# A nanobody against Sedimentisphaera thioredoxin-1

The target is thioredoxin-1 from Sedimentisphaera.

Target sequence: MNQESKATSIKELGSRIKNGTWLVMFAAEWSSPCMRQAEILEAVEDSLREMGLKTAQLSSENFPELAERWSILAYPTILIIRNGSVKCRLIGVQSAESIWKAADRINKKQN

Starting nanobody, numbered sequentially along the chain: QVQLQESGGGLVQAGGSLRLSCAASGNISRIYVMGWYRQAPGKEREFVAAIFRNGVTYYADSVKGRFTISRDNAKNTVYLQMNSLKPEDTAVYYCASNFGDYWGQGTQVTVSS

Computed backbone of the complex, before any changes:
């Protein structure tokens, strides 16, 4: 199954996140907390897709302008973005429960 | 509405095993994850284990290697196999859908030394 979460360019990601509900994780490479967060996110990703969300994991080293624009000040940080607008920010390592519940809440608030 | 019914609790000696069951009925089409929580007297309810629709499992650190969550989709039932039980596992165990959208009534597990 292709992982849309692996978008690698600012232009590609910017275009795709304008539609639908996205969960985007900003990470620092070689960071132990970020590696732990990636493992946890992997556990929930399929259920998020079944609910209709898309995911992406971004290295902040490769996306510094986006990290600045969205005020990413710590890693890992997860954003939930709906139709291009940031609706939720989760800072630090989050449990599968925390991620899933935040995503479910934002997804249920459809326009 | 979703109804969750737990069973399988009881009294067991330390080192023993129990298997809990949780049967789901009602509007189950939007259940993406089923799980177990527990609450000991005077403590907050805590997460124990979850199983997602695709079969992926997720455990609290305190139970990894001792507890196994599983599912029988034909019966809409989730199981918690609890092995190597310790007195600190004594609690009311609750089944929950979607990390807390619906809850069962709880089943008591008591582990004596």
């Amino acid at each position: 199954m292709n992982q849309e979460s692996k978008a690698t360019s600012i232009k590609e990601l910017g275009s795709r996140i304008k539609n639908g509900t996205w969960l985007v994780m900003f990470a620092a490479e070689w960071s132990s907390p970020c590696m732990r967060q990636a493992e946890i996110l992997e556990a929930v990703e399929d259920s998020l897709r079944e609910m209709g969300l898309k995911t992406a994991q971004l290295s902040s080293e490769n996306f510094p302008e986006l990290a600045e624009r969205w005020s990413i000040l710590a890693y890992p940080t997860i954003l939930i973005i709906r139709n291009g607008s940031v609706k939720c920010r989760l800072i630090g390592v989050q449990s599968a429960e925390s991620i899933w519940k935040a995503a479910d809440r934002i997804n249920k608030k459809q326009n | 509405q979703v109804q969750l019914q737990e069973s399988g609790g009881g009294l067991v000696q330390a080192g023993g095993s129990l298997r809990l069951s949780c049967a789901a009925s009602g509007n189950i089409s939007r259940i993406y994850v089923m799980g177990w929580y527990r609450q000991a007297p005077g403590k907050e309810r805590e997460f124990v284990a979850a199983i997602f629709r695709n079969g992926v499992t997720y455990y609290a650190d305190s139970v990894k290697g001792r507890f196994t969550i599983s599912r029988d989709n034909a019966k809409n039932t989730v199981y918690l196999q609890m092995n190597s039980l310790k007195p600190e596992d004594t609690a009311v165990y609750y089944c929950a859908s979607n990390f807390g959208d619906y809850w069962g009534q709880g089943t008591q597990v008591t582990v004596s030394s």

All structures and binding changes described here are computed predictions, not measurements.

## Y58P and N98S

Swapping Y58P in CDR2 and N98S in CDR3 is predicted to impair binding severely relative to the starting design, which remains the reference. In the reference, Y58 lies against target A96 and hydrogen-bonds to its backbone, while N98 rests on target W100. Proline cannot make that bond, and serine has less reach than asparagine. The variant has no reliable modelled pose, and either swap could be responsible.

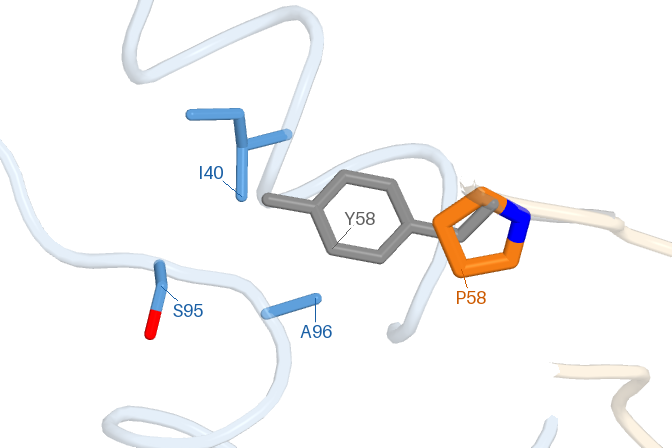
Y58P laid onto the earlier pose near target I40, S95 and A96, with the old side chain gray, the new one orange and target residues blue. In every panel, a dashed line is a polar contact in that particular model; the text goes by what most predictions agree on, which may be fewer bonds.

## Y58G and N98R

With Y58G and N98R, predicted affinity decreases sharply, and the reference is unchanged. Glycine removes the side chain that meets target A96, while arginine puts a long, charged group where asparagine meets target W100. No dependable pose emerges to show which matters more.

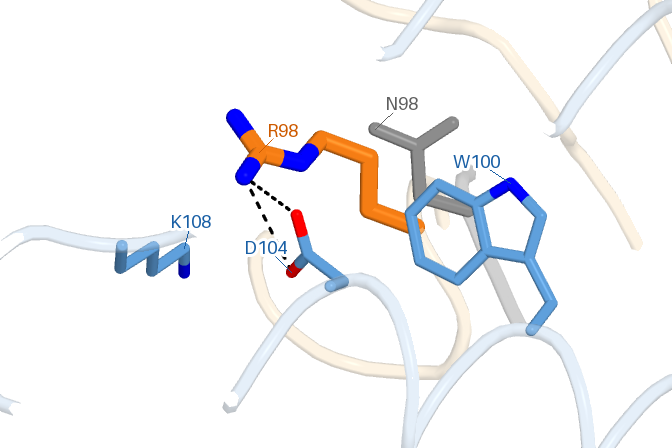
N98R with target W100, D104 and K108.

## R30S

The CDR1 swap R30S is predicted to bind better, and this design becomes the reference. Neither arginine nor serine makes a lasting contact with the target, so the contacts do not explain the gain. An indirect effect on loop shape or overall charge is possible.

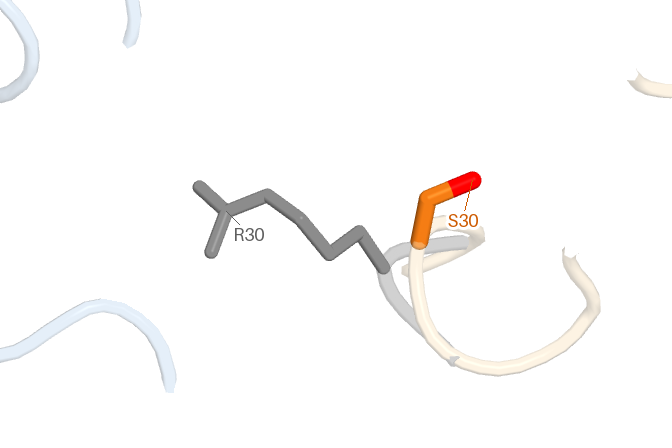
R30S, with no target residue close enough to be drawn.

## Y58M and N98R

The pair Y58M and N98R comes out far behind in the prediction and is not kept. Binder Y58 now touches target I40 as well as A96. Methionine could preserve some of that hydrophobic contact, but not the hydrogen bond. The pose is again unresolved, and since N98R recurs, arginine beside target W100 is a suspect, though not an isolated cause.

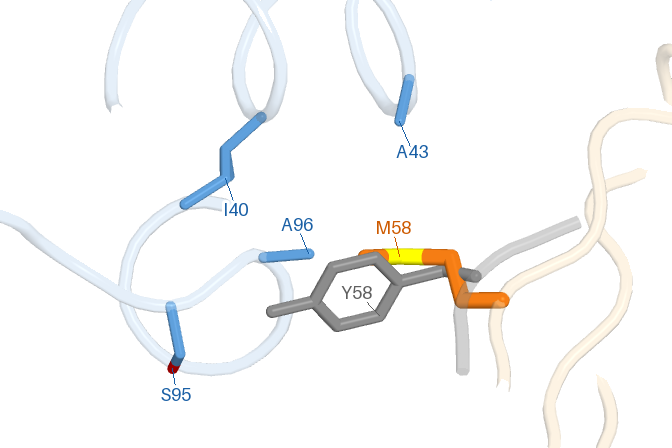
Y58M with target I40, A43, S95 and A96.

## F52W

F52W, in CDR2, is expected to reduce affinity greatly, so phenylalanine stays. Its ring sits against V44 and S47 on a target helix. Tryptophan is also aromatic, yet the variant cannot be placed with confidence, which suggests that the space is too tight for the larger ring system.

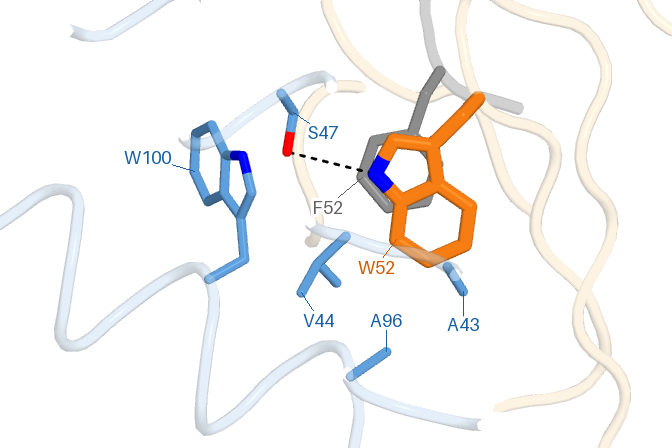
F52W with target A43, V44, S47, A96 and W100.

## Y32K and Y58I

Combining Y32K in CDR1 with Y58I leaves predicted binding about the same, and the reference stands. Binder Y32 spans target E50, M51 and W100, whereas lysine keeps only W100. Isoleucine at 58 just grazes target A43 and A96, without the tyrosine's backbone hydrogen bond or its contact with target I40.

The lost contacts do not account for the level outcome. It does show that Y58 can be replaced in at least one setting, so its loss need not explain the earlier drops.

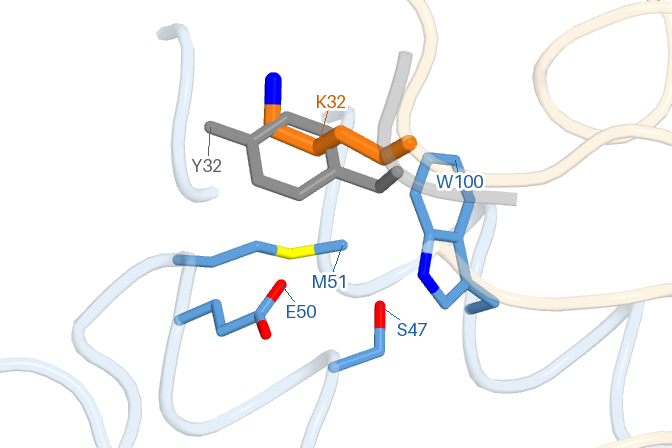
Y32K with target S47, E50, M51 and W100.

## V56Y

The CDR2 swap V56Y is predicted to bind worse and is set aside. Tyrosine rests on target A43, as valine does, but the contacts around it shift. Binder N54 gains packing against target D46, and the backbone of binder F99 gains a hydrogen bond to target K101. Meanwhile, binder F52 loses target S47, and Y58 loses its hydrogen bond to target A96. The bulky ring probably nudges CDR2 out of its preferred seat.

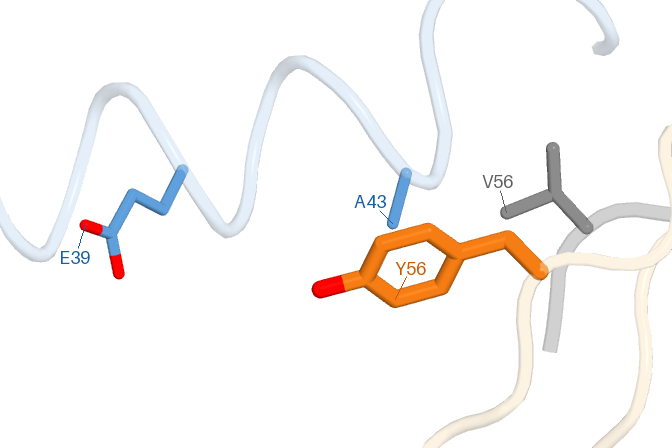
V56Y with target E39 and A43.

## N54T and V56A

Together, the CDR2 swaps N54T and V56A are expected to enhance affinity, and this design, which retains R30S, becomes the reference. Threonine packs against target D46 where asparagine made a hydrogen bond, and alanine still reaches target A43. Binder F52 also gains contact with target W100.

Compact side chains may let the loop settle closer, a reading consistent with the predicted cost of V56Y. Neither swap is tested alone, so the credit belongs to the pair.

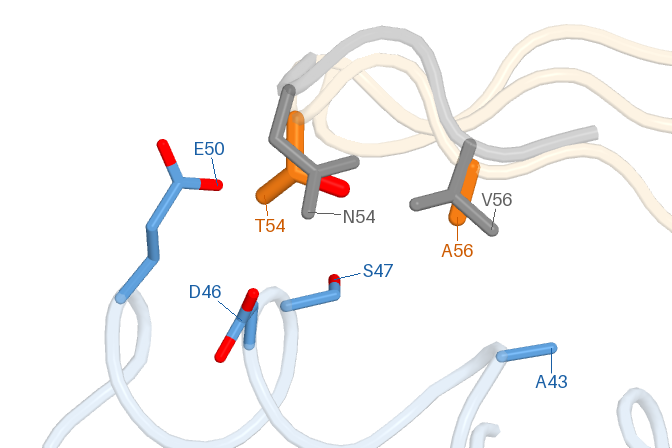
N54T and V56A with target A43, D46, S47 and E50.

## Y32K

On its own in the new reference, Y32K comes out behind in the prediction and is dropped. Lysine again keeps target W100 but loses M51 and E50, forming no salt bridge with the glutamate. Packing is also lost between binder Y37 and target E97, binder A56 and target A43, and binder Y58 and target S95.

A broad ring seems to cover this patch better than a flexible chain. The earlier neutral result includes Y58I and a different CDR2 background, either of which might mask the cost.

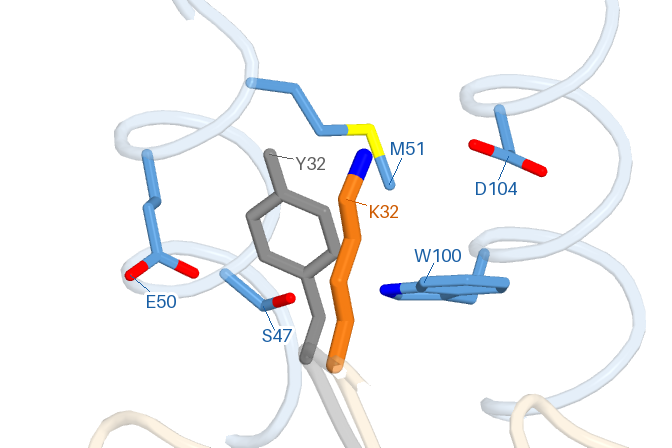
Y32K with target S47, E50, M51, W100 and D104.

## V33Y

Predicted affinity decreases steeply with the CDR1 swap V33Y, so valine is retained. In the reference, V33 touches target W100, as do binder Y32, F52, N98 and F99. The variant yields no trustworthy pose, and a plausible reason is that tyrosine overfills this crowded spot.

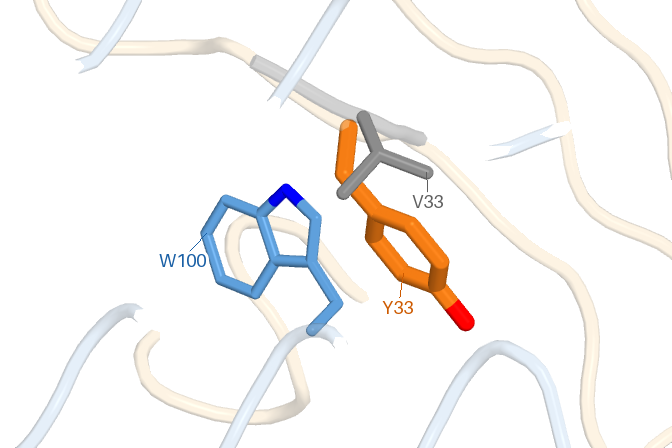
V33Y laid onto the earlier pose beside target W100.

## R53Y

R53Y, in CDR2, is predicted to bind much worse, and the reference holds. Arginine forms a salt bridge with target E50 that neutral tyrosine cannot reproduce. The variant's placement is uncertain, but the result suggests that this charge pair helps anchor the loop.

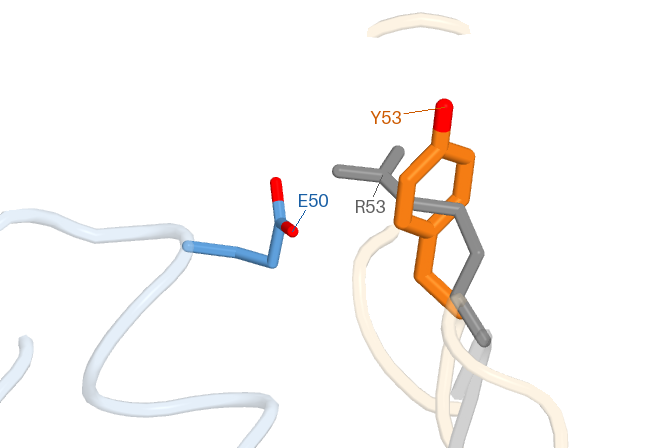
R53Y with target E50.

## F52A

F52A is predicted to impair binding heavily and is not carried forward. Phenylalanine now bridges target V44, S47 and W100, a span that a methyl group cannot cover. No convincing pose is found. Taken with F52W, this points to a site that needs filling but has little room to spare.

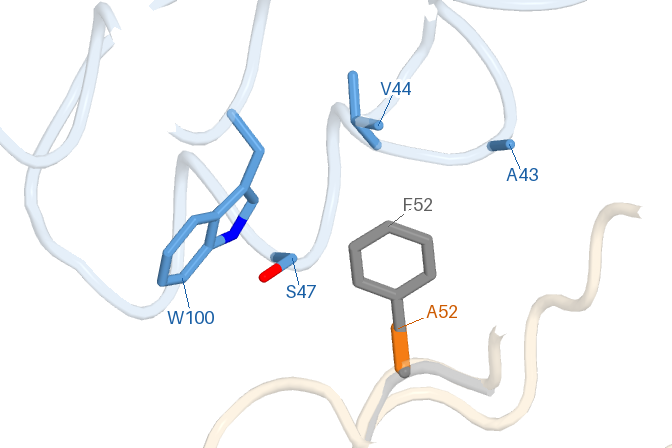
F52A laid onto the earlier pose near target A43, V44, S47 and W100.

## F52W and T54S

The design with F52W and T54S falls far behind in the prediction, leaving the reference in place. Tryptophan enlarges the ring that meets target V44, S47 and W100, while serine removes a methyl group beside target D46. The pose is unreliable. Because F52W alone already carries a large predicted cost, the result says little about serine, except that it offers no rescue.

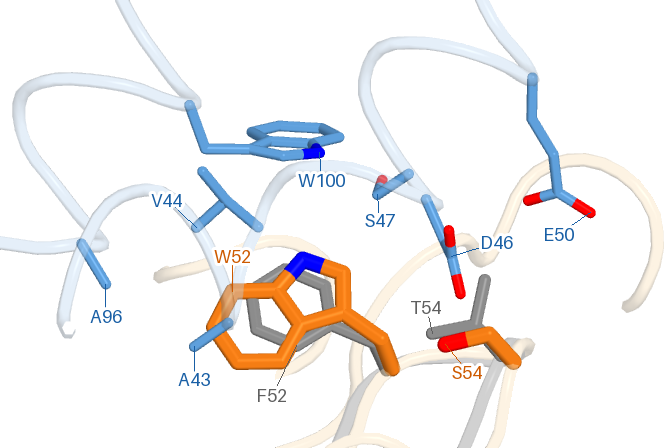
F52W and T54S with target A43, V44, D46, S47, E50, A96 and W100.

## Y32L and F99L

Y32L in CDR1 with F99L in CDR3 is expected to reduce affinity markedly, and both are discarded. Binder Y32 covers target E50, M51 and W100, and binder F99 lies along target E97, W100 and K101. Leucine is hydrophobic but lacks their flat aromatic faces. With two swaps and no settled pose, the loss cannot be assigned to either.

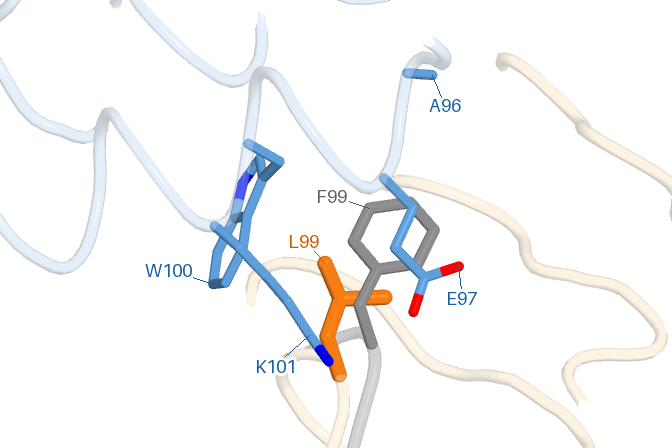
F99L with target A96, E97, W100 and K101.

## F99I

F99I alone is predicted to bind far worse, so F99 stays. A phenyl ring can lie against target W100 and the aliphatic stems of target E97 and K101, whereas isoleucine is shorter and branches near the backbone. The variant has no well-defined pose, suggesting that shape matters here as well as hydrophobicity.

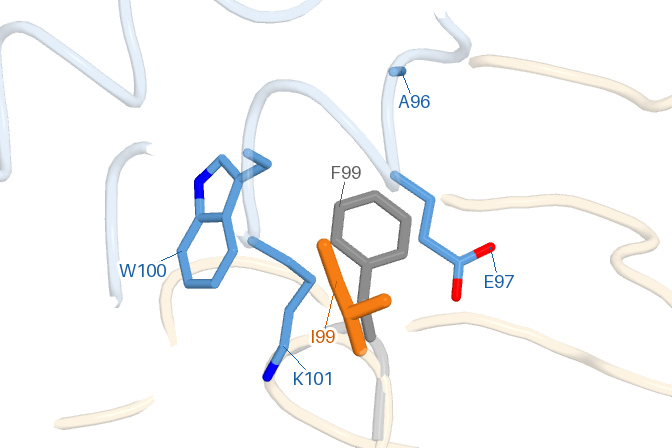
F99I laid onto the earlier pose near target A96, E97, W100 and K101.

## D101R

With D101R in CDR3, predicted affinity decreases greatly, and the swap is not adopted. Binder D101 forms a salt bridge with target K101 but also sits near the like-charged target D104. Arginine would relieve that repulsion, yet it would break the bridge and bring positive charge toward the target lysine. No credible pose results, so the attraction to lysine appears to be the more important consideration.

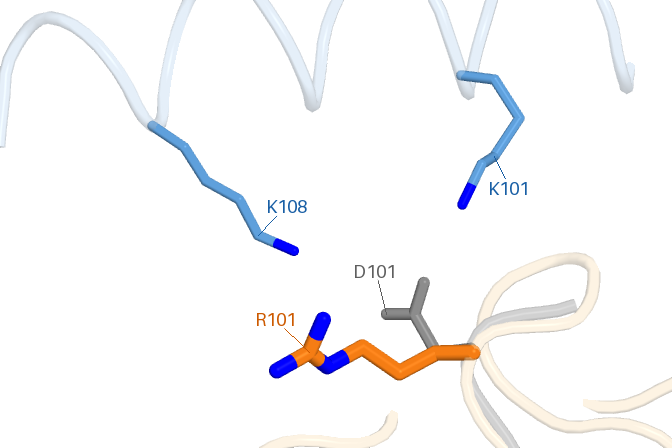
Binder D101R laid onto the earlier pose near target K101 and K108.

## V33A and N98D

V33A with N98D is predicted to impair binding substantially, and the reference is kept. Both original residues touch target W100, and the backbone of binder N98 also hydrogen-bonds to target K101. Alanine offers less packing surface, while aspartate places a negative charge against the tryptophan. Either could be costly, and the variant gives no firm pose to distinguish them.

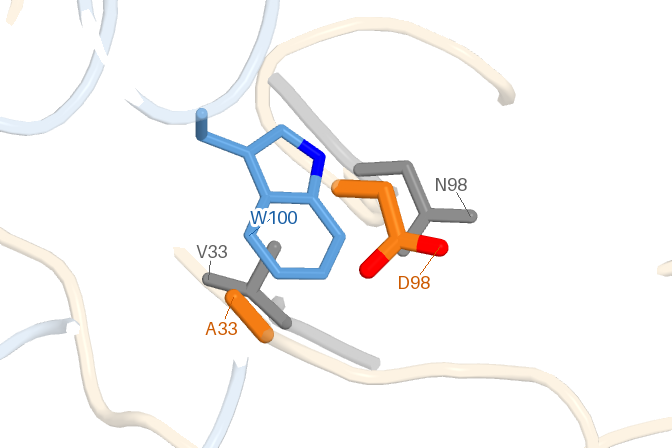
N98D and V33A with target W100.

## The resulting design

The best design carries R30S, N54T and V56A. It is predicted to bind far better than the starting nanobody, and its modelled interface is of moderate confidence.

Final sequence: QVQLQESGGGLVQAGGSLRLSCAASGNISSIYVMGWYRQAPGKEREFVAAIFRTGATYYADSVKGRFTISRDNAKNTVYLQMNSLKPEDTAVYYCASNFGDYWGQGTQVTVSS

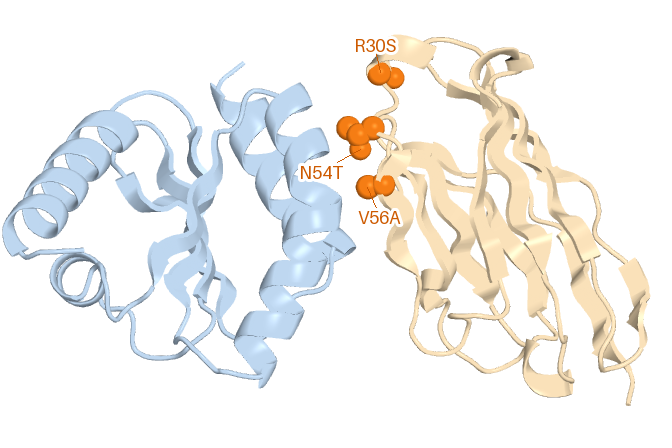
The final complex, with the target pale blue, the binder pale orange and side chains that differ from the start shown as orange spheres.

## What this target wants from a binder

The predictions favor close packing on a mostly helical surface centred on target W100. Binder Y32, F52 and F99 supply aromatic rings around it, with V33 and N98 alongside. Phenylalanine is preferred at 52 over both tryptophan and alanine, and at 99 over isoleucine. N98 is worth keeping provisionally: every design that changes it fares much worse in the prediction, but always with a second swap.

Charge pairs flank this core, and the predictions favor keeping both binder R53 against target E50 and binder D101 against target K101. Framework Y37 hydrogen-bonds to target E97, though it is never varied. Binder Y58 covers target I40, S95 and A96, but its replacement is tolerated in one combination.

The predicted gains come from compact residues: serine at binder position 30, which makes no steady contact, and threonine at 54 with alanine at 56, facing target D46 and A43. The predictions argue against bulky rings at 33 or 56, lysine alone at 32, resizing F52, giving up the ring at 99, and breaking either salt bridge.